# Shaping a minibinder against dihydroneopterin aldolase

The target is dihydroneopterin aldolase from a Marinimicrobia bacterium: MHKYKIKDLKFHGYHGLYEEEKENGQNFFITISYEVKNSNDIKDEIHDVIDYSMIIKHTKFIFKSKRYVLMENLCKDIYDYLTSRFPVINLSIEIKKINPTLNDEVEYISTLYNG

The starting design is a 94-residue minibinder: HPEKLARVAIDVFKEDGLPVVRFTVIEEEGTFTDEIKLRPNAKRKIELAEEYLDGTEYELSDRNVEKLFAAINMADFERIIEVLKKGGKFLRRR

Predicted structure:
Amino acid sequence: MHKYKIKDLKFHGYHGLYEEEKENGQNFFITISYEVKNSNDIKDEIHDVIDYSMIIKHTKFIFKSKRYVLMENLCKDIYDYLTSRFPVINLSIEIKKINPTLNDEVEYISTLYNG
Amino acid sequence: HPEKLARVAIDVFKEDGLPVVRFTVIEEEGTFTDEIKLRPNAKRKIELAEEYLDGTEYELSDRNVEKLFAAINMADFERIIEVLKKGGKFLRRR
């Protein structure tokens, strides 16, 4: 079974617990890993695989849909939306903040949800 | 009243020579894994994180949580506390 990864999709947003995050915003990096149900007989045709551009579009939709205080909730909402729209299994969603503005001693903070 | 305990695991390891603290919270609806990677300029936190990286498997306990928080920079304590509170809201750890 083929495993797919969309690594470090970059979106700008205002999610987060801290007031500076709400006021200033920051870049978020989203990584999506998945496998496709019944993918063992994939031909070289676009209709036989999930178009990754559609996964990106649906991820962006949830990311922009409202402001989230907790990244765990954003992760879970993306996960739930993708599983409802695509025949994916072993899905994991990771959201990462690199160089968070509140602490120059932290390289990243991330949250991963895999159901 | 006895309550169902949430499982929270804390792992401390190195990635590219830098300390990483990883929290795994197992909930009814799924598993969340949070990570914090520290930079080389986290002086005292690097020293304390290295003490915890020496292959220690953590059982979640108040003492180990206190040691990890004593080692970690103030700016991210609130996020670490929120991860542990989320686990603790489902119940105290084992």
């Amino acid at each position: 079974m083929h495993k797919y990864k969309i690594k470090d999709l970059k979106f700008h947003g205002y999610h987060g617990l801290y007031e500076e995050e709400k006021e200033n915003g920051q870049n978020f990096f989203i990584t999506i890993s998945y496998e496709v149900k019944n993918s063992n007989d994939i031909k070289d045709e676009i209709h036989d695989v999930i178009d990754y551009s559609m996964i990106i579009k649906h991820t962006k939709f949830i990311f922009k849909s409202k402001r989230y205080v907790l990244m765990e909730n954003l992760c879970k909402d993306i996960y739930d939306y993708l599983t409802s729209r695509f025949p994916v299994i072993n899905l994991s969603i990771e959201i990462k903040k690199i160089n968070p503005t509140l602490n120059d001693e932290v390289e990243y903070i991330s949250t991963l949800y895999n159901g | 009243h006895p309550e169902k305990l949430a499982r929270v695991a804390i792992d401390v390891f190195k990635e590219d020579g830098l300390p990483v603290v990883r929290f795994t919270v197992i909930e009814e609806e799924g598993t969340f894994t949070d990570e914090i990677k520290l930079r080389p300029n986290a002086k005292r936190k690097i020293e304390l994180a290295e003490e915890y990286l020496d292959g220690t498997e953590y059982e979640l306990s108040d003492r180990n949580v206190e040691k990890l928080f004593a080692a970690i920079n103030m700016a991210d304590f609130e996020r670490i506390i929120e991860v542990l509170k989320k686990g603790g809201k489902f119940l105290r750890r084992r």

The target's site includes a strand from Glu107 to Gly115 and the loop leading into it, with Asn99 and Asn103 to Val106. Alongside lie helical residues Met71, Glu72 and Lys76, and loop residues Leu17, Tyr18, Val69 and Leu70.

All structures here are computed, and each change in binding reflects a model's assessment of the interface, not a measurement.

## The binder's third strand and second helix

The first candidate changes Leu38 to Met in the third strand and Asn73 to Asp in the second helix. It is predicted to engage the target less tightly than the starting design, which remains the current lead. Neither can be placed reliably on the target, so there are no contacts to explain the difference.

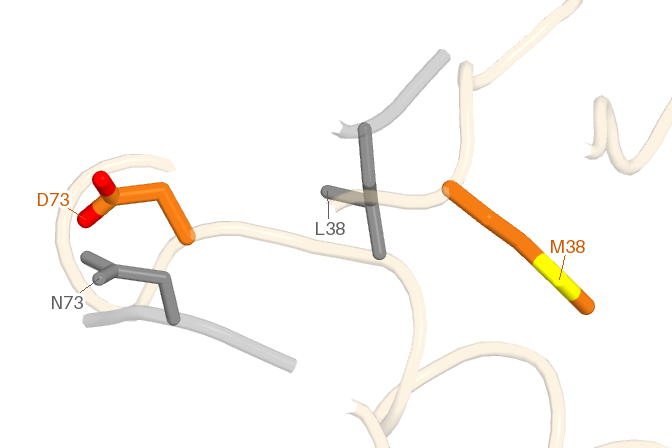
Leu38 to Met and Asn73 to Asp, with old side chains gray and new ones orange; target residues, blue in these close-ups, are too distant to appear. Each close-up shows one of several predicted models, with close polar atoms joined by dashes; a bond that most other predictions lack is treated as absent in the text.

The Asn73 to Gln variant is predicted to bind less avidly than the current lead. The amide survives on a longer arm, but the docking remains uncertain and offers no explanation.

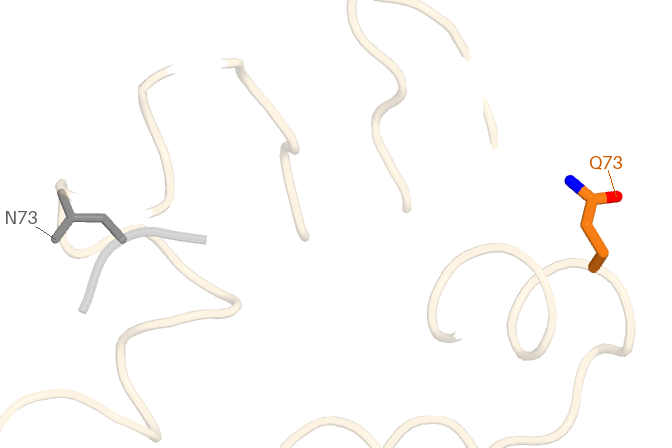
Asn73 to Gln, with no target residue close enough to draw.

With Lys37 to Met, the modelled grip is looser than before. This removes a positive charge from the third strand, though without a trustworthy pose I cannot assign it a partner.

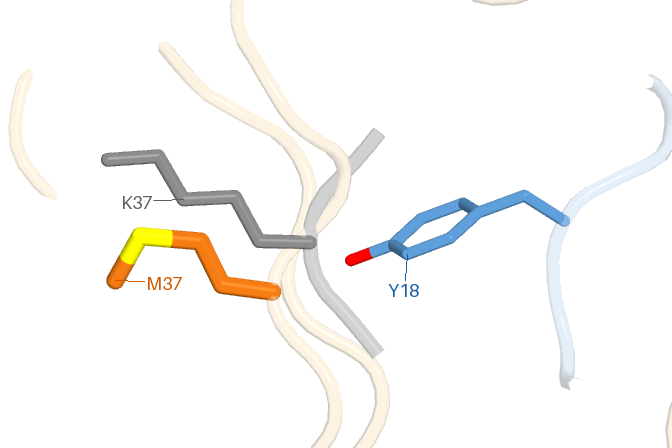
Lys37 to Met, shown with target Tyr18.

If I had to sum up the prediction for Glu29 to Leu plus Lys37 to Glu in a word, it'd be worse. A loop loses a charge and the strand has one reversed. Their effects cannot be separated, and the binder still has no settled position.

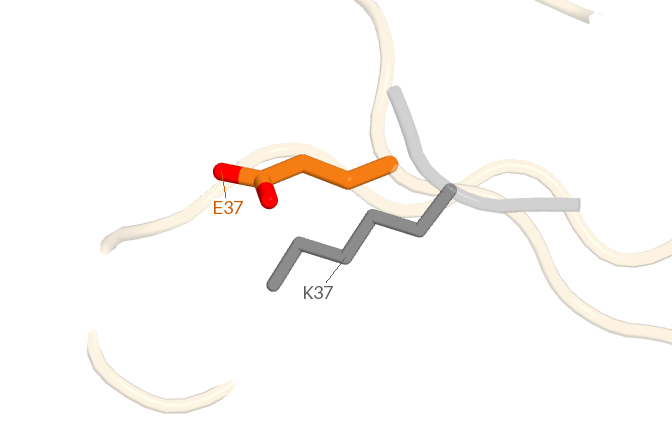
Lys37 to Glu, with no target residue in range.

## The loop before the third helix, and neighboring surfaces

For Asp76 to Asn, predicted affinity rises sharply. The binder now docks convincingly, with Asn76 of this loop resting against target Ile109. The two side chains are nearly the same shape, so I infer that a neutral amide is easier than a carboxylate to shelter beside a hydrophobic residue. This candidate becomes the current lead.

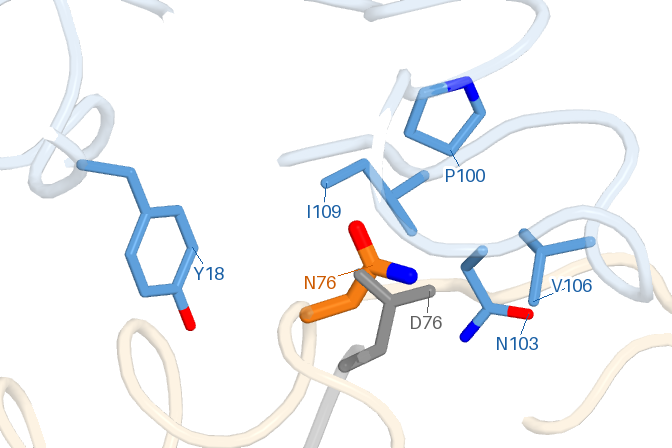
Asp76 to Asn among target Tyr18, Pro100, Asn103, Val106 and Ile109.

The binder bearing Glu78 to Phe, in the third helix, is predicted to engage about as tightly as the current lead. The glutamate only grazes target Leu17, and the ring finds no consistent partner. Glu78 stays.

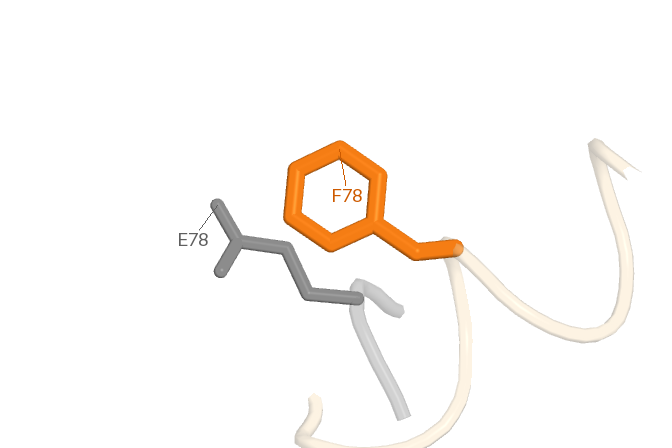
Glu78 to Phe, with no target residue near enough to show.

The Gly30 to Glu variant is expected to bind about as well as the current lead. The third-strand glycine just brushes target Tyr113 and Gly115, whereas glutamate lies against Tyr113 and forms a salt bridge with Lys76. However, binder Glu29 loses its backbone hydrogen bond to Tyr113, perhaps cancelling the benefit. The edit is not kept.

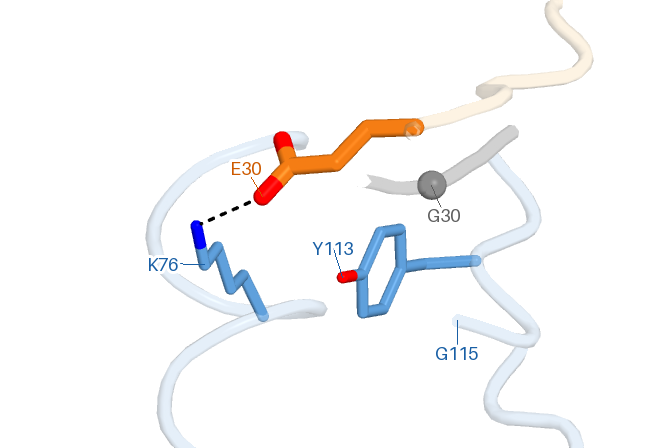
Gly30 to Glu beside target Lys76, Tyr113 and Gly115.

With Ala75 to Gly, the predicted grip is far looser. Alanine touches target Tyr18, while the glycine variant has no dependable pose at all. Glycine both removes a methyl group and frees the backbone, so it may unsettle the loop that presents binder Asn76.

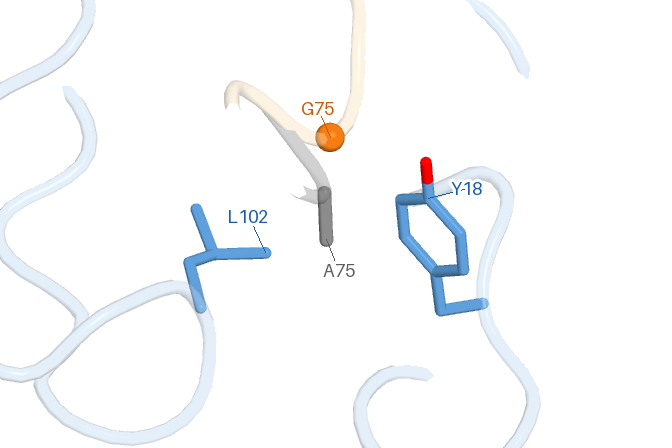
Ala75 to Gly, shown with target Tyr18 and Leu102.

In a word, the forecast for Glu78 to Met is better. Where glutamate skims target Leu17, methionine nestles against both Leu17 and Leu70, and binder Phe77 gains contact with Ile109. Since phenylalanine brings no gain here, the leucines seem to suit a flexible nonpolar chain better than a rigid ring. Met78 joins Asn76 in the current lead.

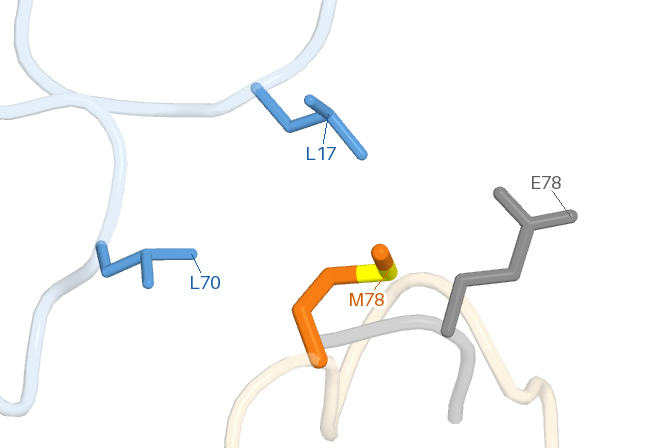
Glu78 to Met against target Leu17 and Leu70.

## Along the target's strand and its approach loop

For Ala42 to His, computed affinity falls steeply. This loop alanine sits against target Glu105, and with histidine the model can no longer place the binder with confidence. I suspect the ring is too bulky for the space.

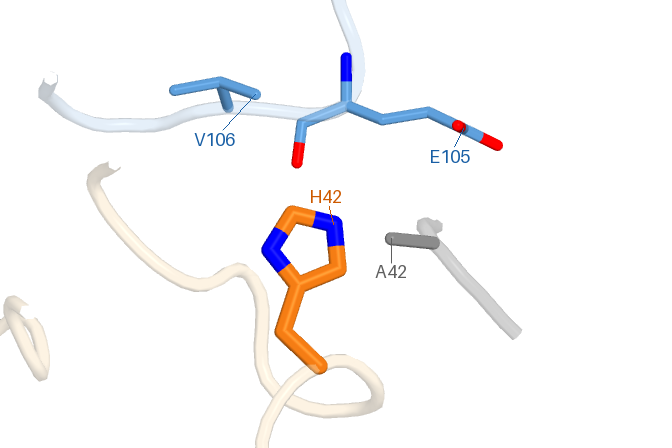
Ala42 to His, shown with target Glu105 and Val106.

The binder bearing Gly30 to Val and Phe32 to Ile is expected to engage less tightly than the current lead. Val30 meets target Tyr113, but Ile32 keeps only Glu72 and Tyr113 of phenylalanine's partners, giving up Lys76.

Elsewhere, binder Arg79 gains a salt bridge to target Glu72, and binder Asp34 no longer crowds that like charge. Against this, the binder loses Glu29's backbone bond to Tyr113 and Ala75's contact with Tyr18. Losing the broad aromatic face may matter, but neither edit is tested alone.

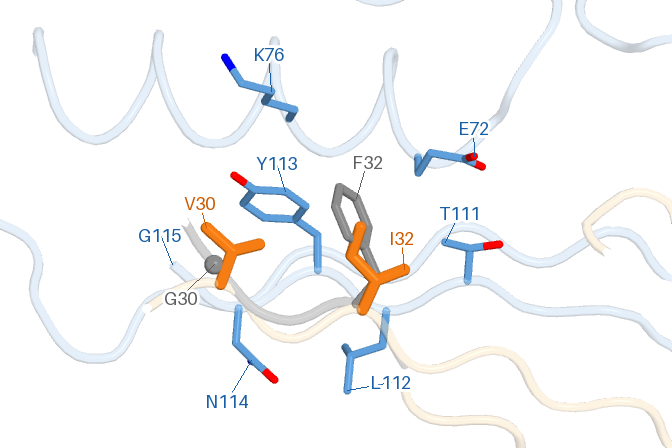
Gly30 to Val and Phe32 to Ile near target Glu72, Lys76 and Thr111 through Gly115.

The Leu18 to Tyr variant, edited in the binder's second strand, is predicted to bind less avidly than the current lead. Neither side chain holds a lasting target contact, so the interface does not explain the drop.

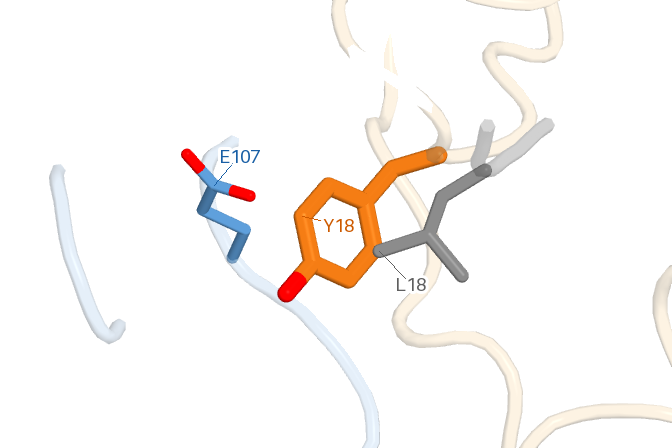
Binder Leu18 to Tyr, shown with target Glu107.

## The binder's loops at the interface

With Asn76 to Asp, the modelled grip is much looser. The contact with target Ile109 goes, along with any reliable pose, even though binder Met78 is present. This reversal supports the idea that a negative charge is poorly tolerated here, and Asn76 stays.

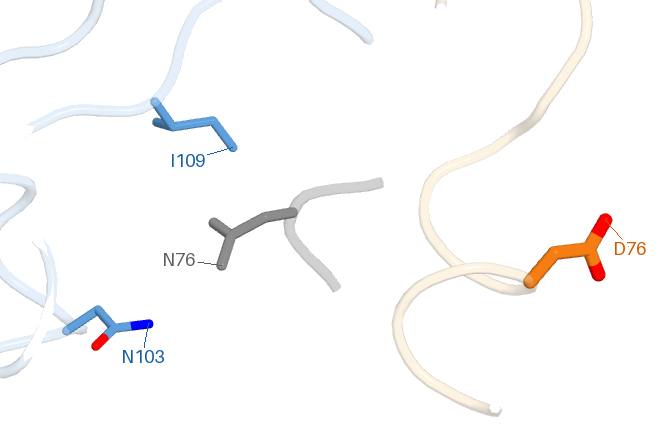
Asn76 to Asp, shown with target Asn103 and Ile109.

My word for the predicted effect of Arg39 to Lys is neutral. Both loop residues hydrogen-bond to target Asn99, pair backbones with Glu105, and lie along Glu105, Val106 and Glu107. Lysine drops only a hydrogen bond to the Val106 backbone, so a long, positive side chain appears to be enough. The current lead keeps arginine.

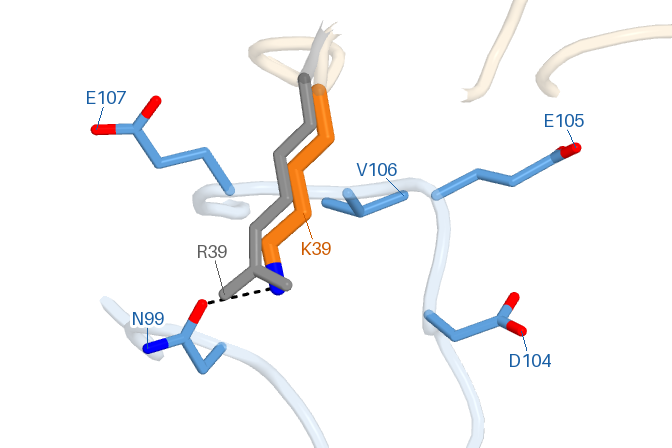
Arg39 to Lys beside target Asn99 and Asp104 through Glu107.

For Ala75 to Arg, predicted affinity stays level. The residue trades target Tyr18 for Leu17, while binder Asp34 picks up contact with Thr111. Bulk is apparently acceptable, which suggests that glycine's trouble is flexibility more than the lost Tyr18 contact. Ala75 is retained.

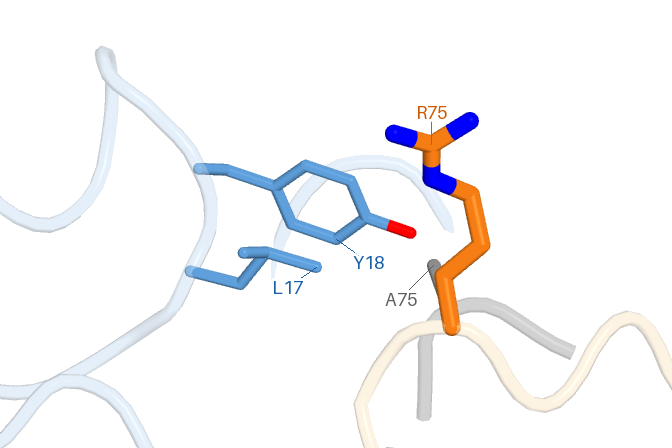
Ala75 to Arg near target Leu17 and Tyr18.

## The binder's sheet and the target's strand

The binder bearing Pro19 to Thr and Glu27 to Lys is predicted to engage far more tightly than the current lead. Neither second-strand position makes steady target contact, before or after. Elsewhere, binder Leu18 now meets target Glu107, and binder Asp34 settles against Glu72 and Thr111. The binder gives up Lys37's salt bridge to Glu107, Asn41's hydrogen bond to the Asp104 backbone, and Ala75's contact with Tyr18.

These shifts do not readily explain so large a gain. Replacing proline may regularize the strand, and the charge reversal may suit an acidic site, but neither edit can be credited alone. Both are carried forward.

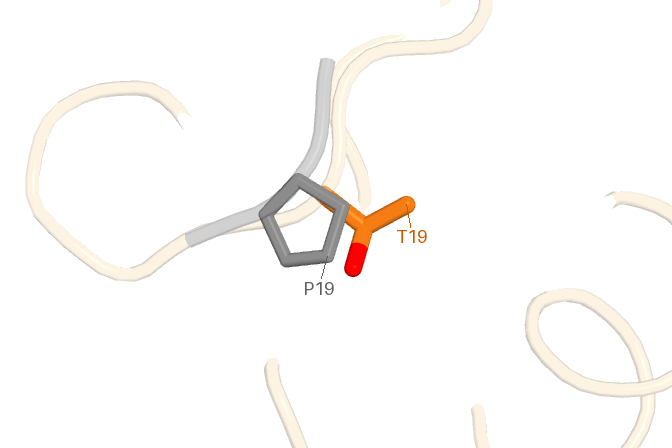
Pro19 to Thr, with no target residue within drawing distance.

The Glu35 to Ala variant is expected to bind about as well as the current lead. Its backbone still pairs with target Ser110, but binder Glu35 and Glu15 both lose hydrogen bonds to Tyr108. Binder Lys37 gains one to Tyr108 while losing its packing against Glu107. The strand pairing seems to matter more than this side chain, and the edit is set aside.

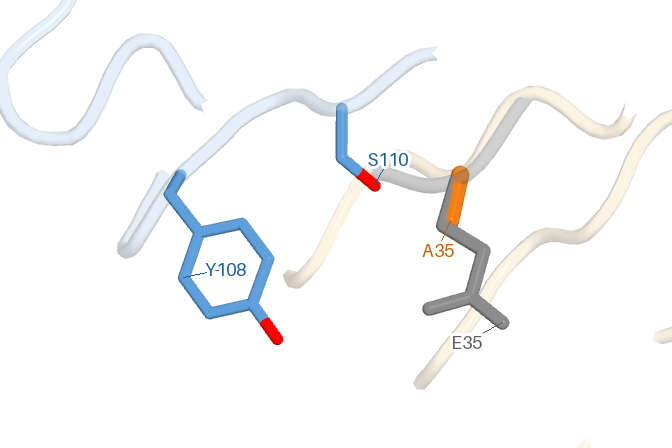
Glu35 to Ala beside target Tyr108 and Ser110.

With Asp34 to Ser, the predicted grip is no tighter or looser. Serine keeps the hydrogen bond and packing with target Thr111, and replaces a like-charge encounter with Glu72 by a hydrogen bond. It also lies less snugly against Glu72, and binder Leu18 loses touch with Glu107, which may offset the friendlier chemistry. Asp34 stays.

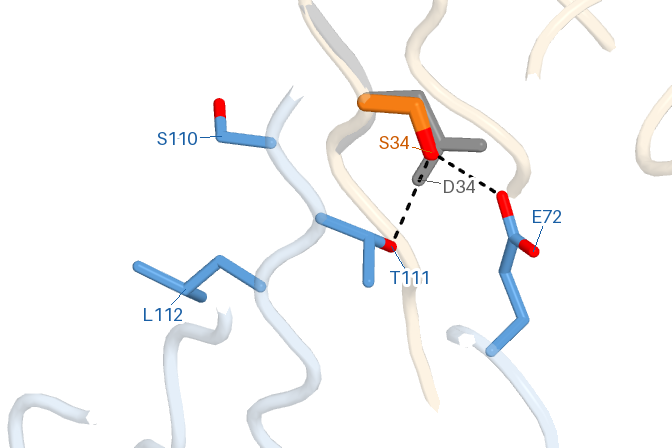
Asp34 to Ser among target Glu72, Ser110, Thr111 and Leu112.

## What the target asks of a binder

The best design overall carries Pro19 to Thr, Glu27 to Lys, Asp76 to Asn and Glu78 to Met. It has a confidently modelled interface and is predicted to bind far better than the starting design.

Its sequence is: HPEKLARVAIDVFKEDGLTVVRFTVIKEEGTFTDEIKLRPNAKRKIELAEEYLDGTEYELSDRNVEKLFAAINMANFMRIIEVLKKGGKFLRRR

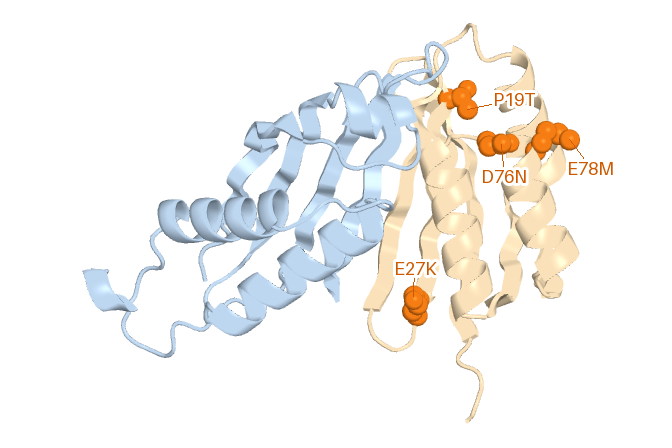
The final complex, with the target pale blue, the binder pale orange and the changed side chains as orange spheres.

The predictions favor a binder that extends the target's sheet. Binder Thr31, Thr33, Glu35 and Lys37 pair backbones with target Asn114, Leu112, Ser110 and Glu107/Tyr108, respectively, and binder Arg39 continues the pairing at Glu105. That acidic loop suits a long basic residue at binder position 39, with binder Lys45 adding a salt bridge to Glu105. At the other end, binder Phe32 spans target Glu72, Lys76 and Tyr113, and is probably worth keeping.

Beside the sheet, the predictions favor neutral Asn at binder position 76, whose modelled partner on introduction is target Ile109, and flexible, nonpolar Met at 78, which first settles against Leu17 and Leu70. Neither remains among the final model's steady contacts, where binder Met74 covers target Leu17 and Tyr18 and binder Asn73 hydrogen-bonds to Glu72 and the Met71 backbone. Their benefit may therefore lie partly in positioning this region. Thr19 and Lys27 are favored as a pair, apparently acting indirectly.

Binder positions 34 and 35 tolerate smaller side chains, and 75 accepts Ala or Arg. The predictions argue most strongly against Asp at 76, Gly at 75, and His in place of the small Ala42.